# Exploring a minibinder for a Bacillota nucleotidyltransferase domain

The surface this binder covers combines strands, helices and a short loop, with charged side chains alongside a stretch of oily and aromatic ones. It belongs to a nucleotidyltransferase domain-containing protein from Bacillota, and the binder is an 82-residue helical miniprotein. Every structure and binding effect described here, however plausible, is computed rather than measured.

Target sequence: MSKEVVQVRILELNHILEELRSALCHIFGNKLNHIWLYGSYARGDNDEESDLDILALVDLSKNELAAYRREVSDLSSELDLQYGVLLSIKLQDTETFHRYSDSLPFFQNVIKEGISIV

Starting binder: EEITEEEAENFPYLPAEEQLDLLIKLRDMAKEQGNEELVKILNKAINGHYEPFIYYGDEDDEEFNEMFLEIFQKGLEIVRSQ

Here is the predicted structure of the unmutated complex.
């Protein structure tokens, strides 16, 4: 794959991720703690059928976050249609993340391989 | 660290978070013993337990509950045989 094709895909990905970051900031405001890109896109081994895997850490309780899942799913669907991607957004409460960040292999992988969206 | 006989016998009756904590503890015991194959199996089980039972709160799946009990019991037997 040529360097120019790779650069164009990186710029498109960055645009999608910035729009996602902005939308999540709108929804959660100062409760939005962090956003991780993980999975094949973070490793660089994605293909056209790969999910764009996102973990959003939010300073709300697990129960409070459940009320946002439909709104975030609607956002995900809107961006999927607009950009032809397969967004997969997990909303994770900060309390549970802190409890298991050193021990749960999923969280360890996100921390190890993930890219902070900033 | 150790898993007591009481903890092992109570595993299927524990809340999901306590079950996860025991699976993690068992994985760490296997890691301390250098059993990388068991660590790999338990890491998959830990992730597979967390998502349906803790993240989604779907604790009623009888087949998953039986699967995790079997993994826990067999893993504990292996760790204790060392």
């Amino acid at each position: 794959m040529s360097k120019e094709v790779v650069q164009v895909r990186i710029l498109e990905l960055n645009h999608i991720l910035e729009e996602l970051r902005s939308a999540l900031c709108h929804i959660f405001g100062n409760k939005l703690n962090h956003i991780w890109l993980y999975g094949s896109y973070a490793r660089g081994d994605n293909d056209e059928e790969s999910d764009l895997d996102i973990l959003a850490l939010v300073d709300l309780s697990k129960n409070e976050l459940a009320a946002y899942r439909r709104e975030v799913s609607d956002l995900s669907s809107e961006l999927d249609l607009q950009y032809g991607v397969l967004l997969s957004i997990k909303l994770q409460d900060t309390e549970t993340f802190h409890r298991y960040s050193d021990s749960l292999p999923f969280f360890q992988n996100v921390i190890k391989e993930g890219i902070s969206i900033v | 660290e150790e898993i007591t006989e009481e903890e092992a016998e109570n595993f299927p009756y524990l809340p999901a978070e306590e079950q996860l904590d025991l699976l993690i503890k068992l994985r760490d015991m296997a890691k301390e013993q250098g059993n990388e194959e068991l660590v790999k199996i338990l890491n998959k089980a830990i992730n597979g337990h967390y998502e349906p039972f803790i993240y989604y709160g779907d604790e009623d799946d009888e087949e998953f509950n039986e699967m995790f009990l079997e993994i826990f019991q067999k893993g504990l037997e292996i760790v204790r045989s060392q």

The binder meets the target with its second and third helices. Helix 2 faces the target's K62, R99, Y100 and S103. Helix 3 reaches the target's R69, the strand from K90 to Q92, T96, and the stretch from L104 to F107.

Each step makes one or more swaps in the current lead, meaning the best design so far, and swaps are carried forward only if they improve on it. The starting binder is the first lead.

## Step 1: G48K, E66Q and L69Y

Consider G48K in helix 3, with E66Q and L69Y in helix 4. None of these binder positions makes steady contact with the target. Relative to the current lead, predicted affinity is sharply lowered.

The new residues make no steady contact either, though the binder's Y55 stops resting against the target's R69. The contacts hardly explain so large a drop; a disturbance of the binder's own fold is one possibility.

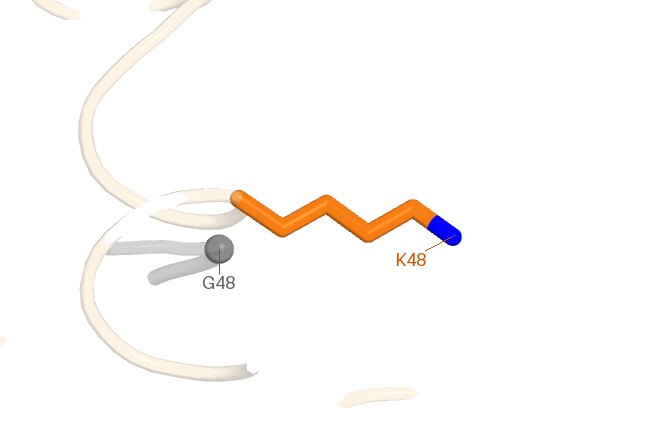
G48K, with no target residue near enough to draw; close-ups show the old side chain in gray, the new one in orange and target residues in blue. Each close-up shows one of several predicted models, with close polar atoms joined by dashes; the text counts only contacts that most of the models share.

## Step 2: E17Y, L20I and R27A

In helix 2, E17 forms salt bridges with the target's K62 and R99, L20 lies against Y100, and R27 hydrogen-bonds to the S103 backbone. If the binder takes on E17Y, L20I and R27A, its modelled engagement is severely impaired.

No reliable bound arrangement emerges. Two charged partners for the target disappear at once, a plausible cause, but the blame cannot be divided among the swaps.

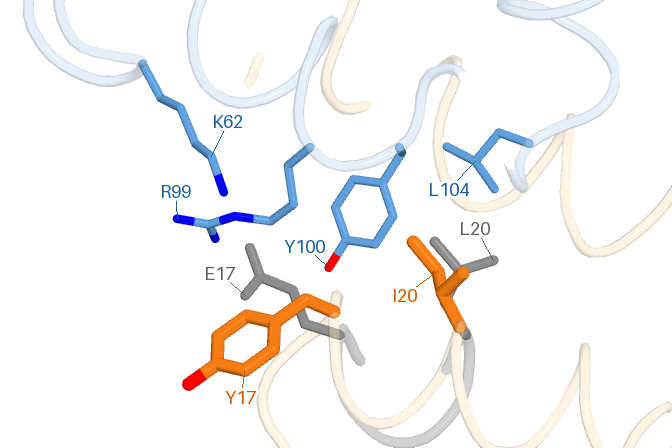
E17Y and L20I beside the target's K62, R99, Y100 and L104.

## Step 3: Y55F

The binder's Y55, in helix 3, rests against the target's R69 and K90 and hydrogen-bonds to the L91 backbone. As a result of Y55F, a great deal of predicted affinity is lost.

The binder can no longer be placed with confidence. Phenylalanine is tyrosine without the hydroxyl, so this group probably fixes the ring against the target's strand.

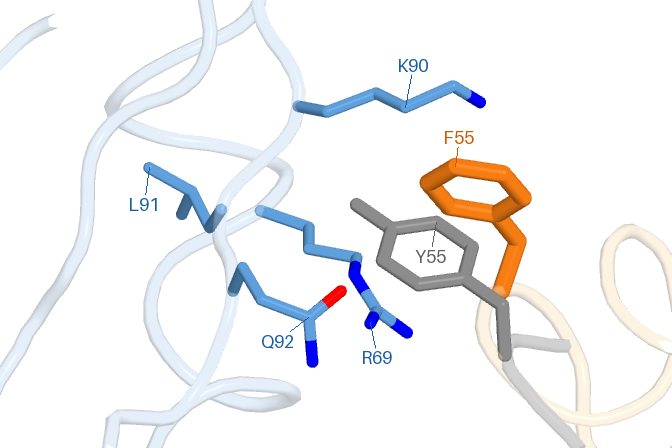
Y55F with the target's R69, K90, L91 and Q92.

## Step 4: N47R, Y50K and Y55W

Consider N47R, Y50K and Y55W. N47 touches the target's P105 and F106 and hydrogen-bonds to the F106 backbone. Y50 bonds to Q92 amid T96, L104 and F107, while Y55 holds the strand at L91. Computed affinity falls far below the current lead's.

The complex becomes uncertain. Two positive charges arrive on a largely nonpolar patch, and tryptophan lacks tyrosine's hydroxyl; any of these changes could be responsible.

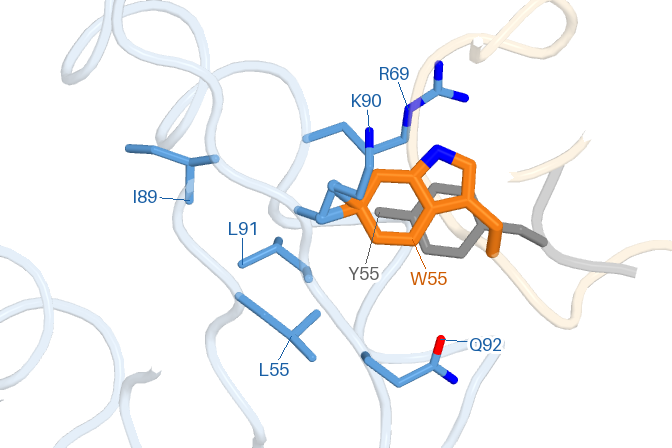
Y55W near the target's R69, K90, L91 and Q92.

## Step 5: E17D, N43Q and Y55A

The binder's E17 pairs with the target's K62 and R99, N43 leans on P105, and Y55 touches R69, K90 and L91. With E17D, N43Q and Y55A, engagement is predicted to be greatly impaired.

There is no dependable docking to inspect. The first two swaps alter length while keeping the chemistry. Alanine removes both ring and hydroxyl, making it a suspect after step 3, though it is not tested alone.

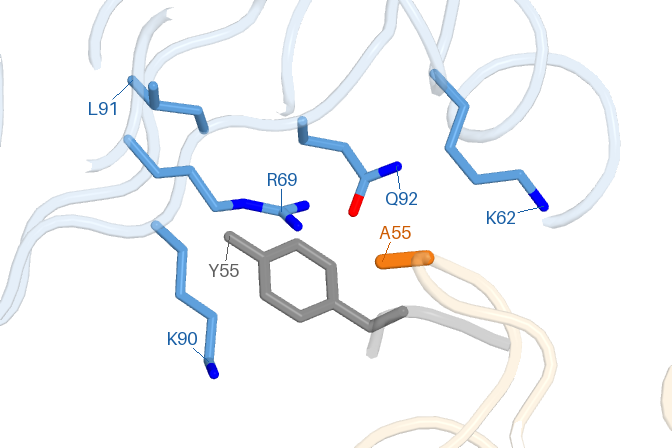
Y55A with the target's K62, R69, K90, L91 and Q92.

## Step 6: R27E

The binder's R27 hydrogen-bonds to the backbone of the target's loop residue S103. As a result of R27E, much of the expected affinity is lost.

The binder finds no convincing position. Arginine probably donates its bond to a backbone carbonyl, whereas a charged glutamate can only accept hydrogen bonds and would be unwelcome beside that oxygen.

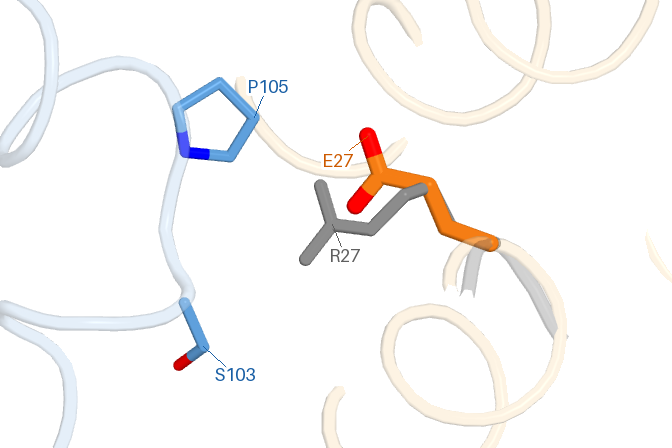
R27E beside the target's S103 and P105.

## Step 7: L20Y, R27Y and Y50L

Consider L20Y, R27Y and Y50L, which replace the binder's contacts with the target's Y100, the S103 backbone and the site between Q92 and F107. Against the current lead, predicted affinity is steeply lowered.

The placement is again unreliable. Helix 2 must accommodate two new rings, while leucine at 50 cannot bond to Q92. Their separate costs are unknown.

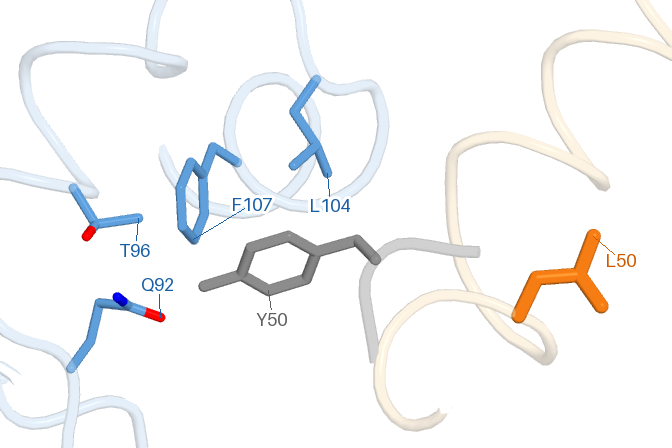
Y50L among the target's Q92, T96, L104 and F107.

## Step 8: I24L

The binder's I24 sits against the target's Y100 and S103. If the binder takes on I24L, its computed engagement is badly impaired.

No trustworthy complex results. Leucine is just as large and oily as isoleucine but branches farther from the backbone, which suggests that this site is sensitive to shape.

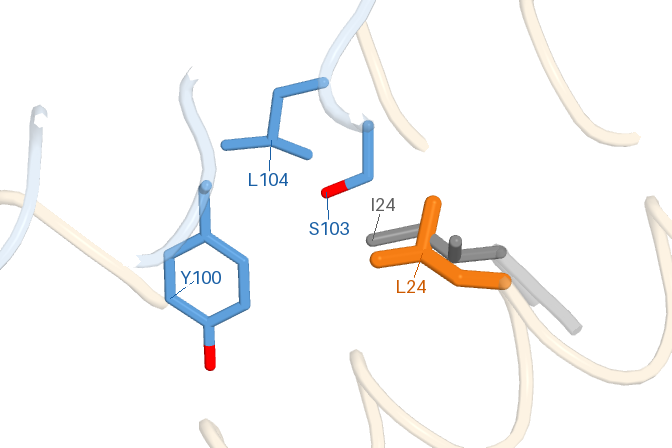
I24L next to the target's Y100, S103 and L104.

## Step 9: N43K

The binder's N43, in helix 3, touches the target's P105. As a result of N43K, predicted affinity is lost, plainly though not drastically.

Lysine still touches P105, so the contacts do not explain the decline. A long, charged side chain may simply have little to gain beside a proline ring.

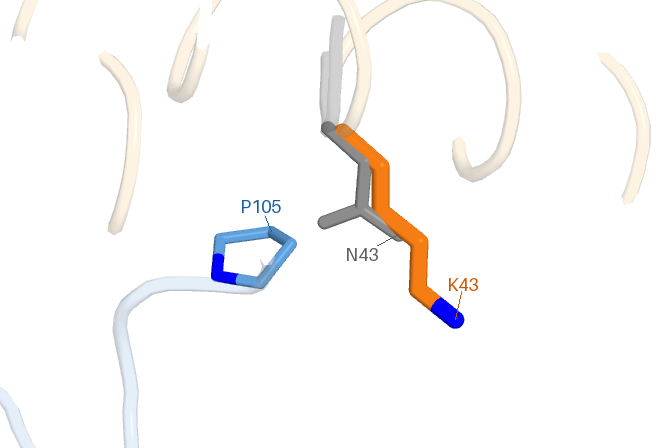
N43K against the target's P105.

## Step 10: N47M

Consider N47M, where the binder's asparagine lies against the target's P105 and F106 and bonds to the F106 backbone. Modelled affinity is lowered relative to the current lead.

Methionine keeps the packing but loses the hydrogen bond. Elsewhere, the binder's L20 gains contact with L104 and Y50 loses F107. The likely cost is a backbone group left without a polar partner.

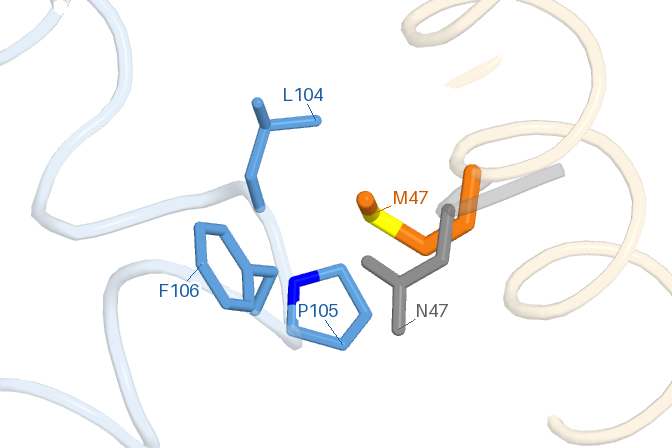
N47M with the target's L104, P105 and F106.

## Step 11: R27W

The current lead's R27 reaches the target's S103 backbone. If the binder takes on R27W, its engagement is expected to be heavily impaired.

Tryptophan spreads over the target's Y100, S103 and L104, but the hydrogen bond is gone and the binder sits differently. Together with step 6, this suggests that the position needs a long, flexible donor, for which extra packing is no substitute.

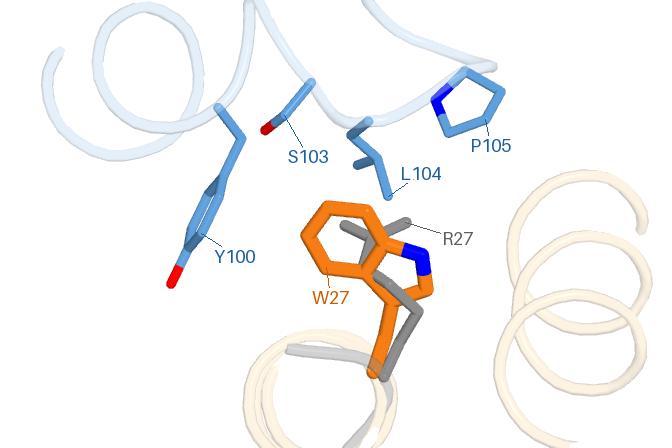
R27W with the target's Y100, S103, L104 and P105.

## Step 12: Y55E

The binder's Y55 lies on the target's R69 and K90 and bonds to the L91 backbone. As a result of Y55E, a large share of computed affinity is lost.

Glutamate forms a salt bridge with K90, and its own backbone hydrogen-bonds to R69. An acid looks sensible beside two basic residues, yet it apparently cannot replace the ring's packing and the bond to L91.

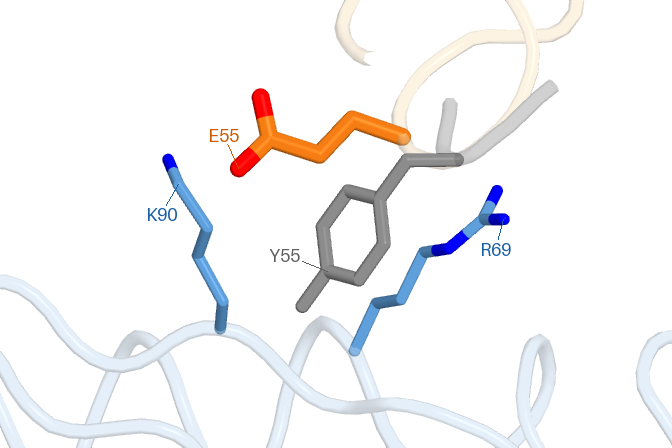
Y55E with the target's R69 and K90.

## Step 13: F53G

Consider F53G, at a helix 3 position with no lasting target contact. Predicted affinity drops far beneath that of the current lead.

The bound arrangement becomes doubtful, and no direct contact accounts for it. Glycine destabilizes helices and removes any packing the ring supplies within the binder, so the support for nearby Y50 and Y55 may give way.

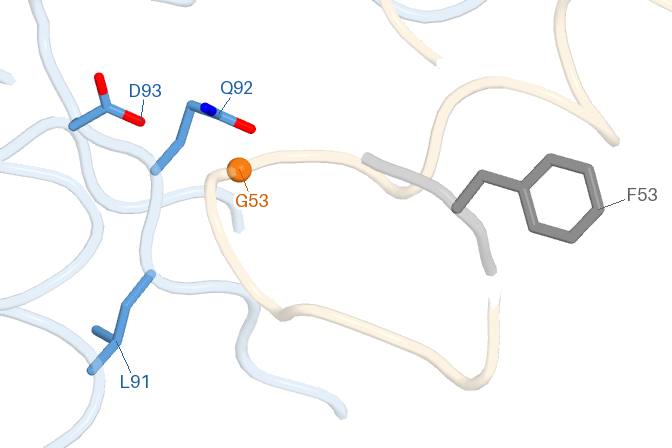
F53G near the target's L91, Q92 and D93.

## Step 14: I54Y

The binder's I54, in helix 3, only grazes the target's K62. If the binder takes on I54Y, its predicted engagement is enhanced, and this design becomes the current lead.

Tyrosine lies against K62 and Q92 and hydrogen-bonds to Q92 and to both the side chain and backbone of D93. Its own backbone bonds to R69. The binder's Y55 trades its R69 and L91 contacts for packing on F106 and a bond to Q92, while E51 nestles against K90. The gain probably comes from a longer side chain reaching polar groups that isoleucine leaves unused.

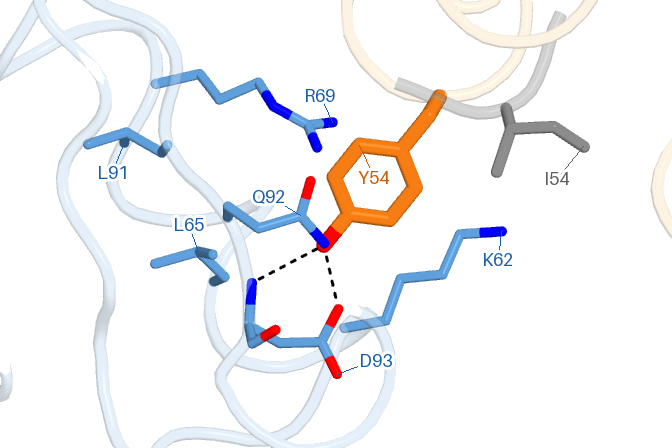
I54Y with the target's K62, R69, Q92 and D93.

## Step 15: Y54F

The binder's new Y54 touches the target's K62 and bonds to Q92, D93 and R69. As a result of Y54F, modelled affinity is lost by a wide margin, so tyrosine stays.

Phenylalanine keeps only the K62 contact. Since the two residues differ by just the hydroxyl, the benefit at 54 appears to depend on hydrogen bonding more than on ring size.

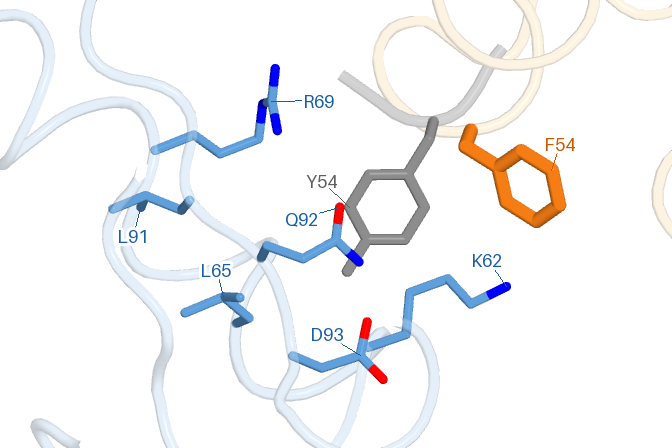
Y54F with the target's K62, R69, Q92 and D93.

## Step 16: E1Q, N65Q and I78E

Consider E1Q at the binder's N-terminus, with N65Q and I78E in helix 4, all without steady target contact. Relative to the current lead, predicted affinity is raised, and all three join Y54 in the new lead.

The replacements also stay clear of the target. However, the binder's E17 now packs against R99, and I46 against L104. A subtle adjustment of the fold might be responsible, but the cause is unclear and no single swap can claim it.

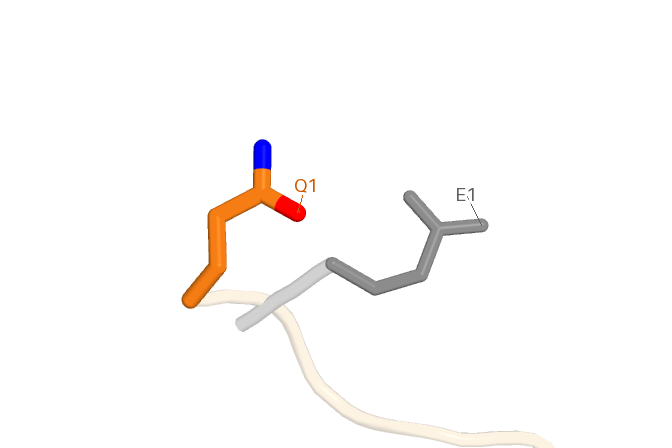
E1Q, with no target residue close enough to appear.

## Step 17: N47D

The binder's N47 still touches the target's P105 and F106 and bonds to the F106 backbone. If the binder takes on N47D, its computed engagement is roughly preserved, and the current lead keeps asparagine.

Aspartate retains all of these contacts, and the binder's L20 picks up L104. Asparagine and aspartate both offer an oxygen on a short side chain, which methionine lacks, so the position probably accepts a hydrogen bond from the backbone NH.

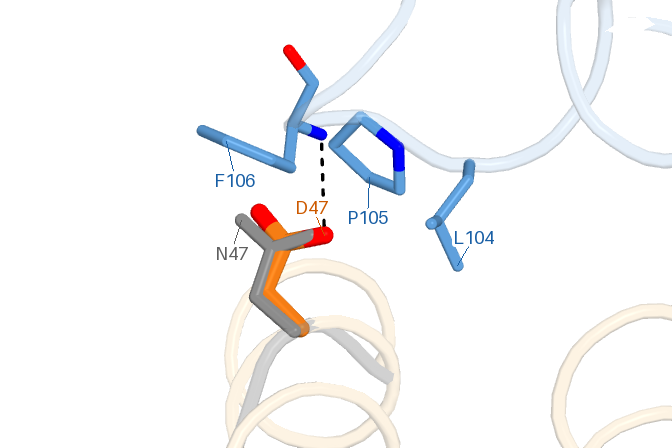
N47D with the target's L104, P105 and F106.

## Step 18: D21W, N47L and Y55I

The binder's D21 forms a salt bridge with the target's R99 and a hydrogen bond with Y100. N47 holds the F106 backbone, and Y55 bonds to Q92 while touching K90 and F106. As a result of D21W, N47L and Y55I, expected affinity is lost on a large scale.

The binder has no credible placement. Each swap trades a hydrogen-bonding side chain for a hydrophobic one, and the losses may compound.

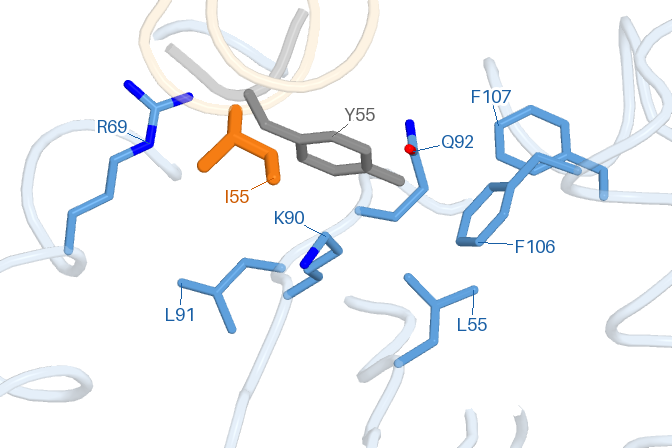
Y55I near the target's K90, Q92, F106 and F107.

## Step 19: I24L, Y50L and E51Q

Consider I24L, Y50L and E51Q. I24 meets the target's Y100 and S103, Y50 fills the site between Q92 and F107, and E51 forms a salt bridge with K90. Predicted affinity is drastically lowered relative to the current lead.

The docking is too uncertain to interpret. I24L alone is damaging in step 8, so this result says little about Y50L or E51Q individually.

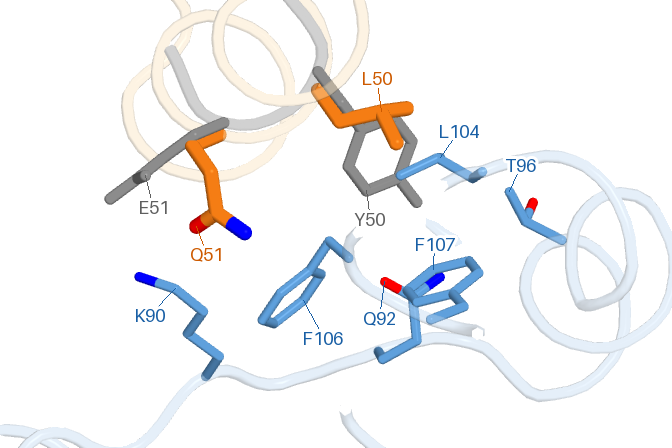
Y50L and E51Q with the target's K90, Q92, T96, L104 and F107.

## The resulting design

The best design is the lead from step 16, carrying E1Q, I54Y, N65Q and I78E. It is predicted to bind far better than the starting binder, with a confidently modelled interface.

Final binder: QEITEEEAENFPYLPAEEQLDLLIKLRDMAKEQGNEELVKILNKAINGHYEPFYYYGDEDDEEFQEMFLEIFQKGLEEVRSQ

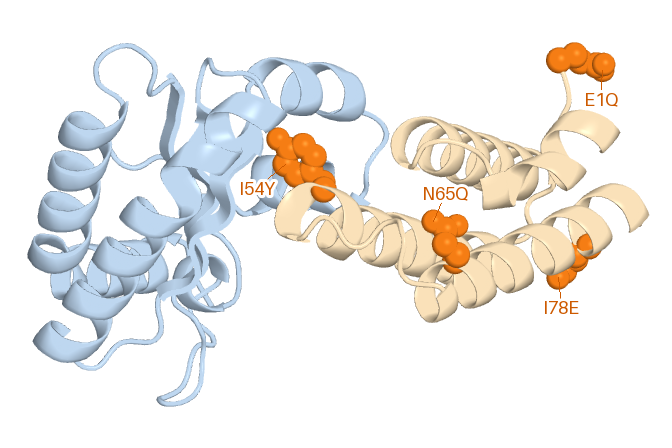
The whole final complex, with the target in pale blue, the binder in pale orange and the side chains that differ from the start as orange spheres.

## What this target wants from a binder

The predictions favor well-placed hydrogen bonds supported by close packing. Along the target's strand from K90 to D93, they favor tyrosines at binder positions 54 and 55, where phenylalanine is a poor substitute. At 47 they favor a short acceptor, asparagine or aspartate, for the F106 backbone. At 27 they favor arginine reaching the S103 backbone, and at 24 isoleucine against Y100 and S103. Asparagine is preferred to lysine at 43, beside P105.

The rest of the modelled interface pairs the binder's E17 and D21 with the target's R99, and E51 with K90. L20 covers Y100, I46 covers L104 and P105, and Y50 bonds to Q92 among T96, L104 and F107. These positions are never changed alone, so their individual requirements are less certain.

The predictions argue against trading polar contacts for hydrophobic bulk, replacing Y55 with an acid to gain a salt bridge, or putting glycine at 53. Even similar side chains may not be interchangeable here, and residues that make no steady contact with the target can shift predicted binding in either direction.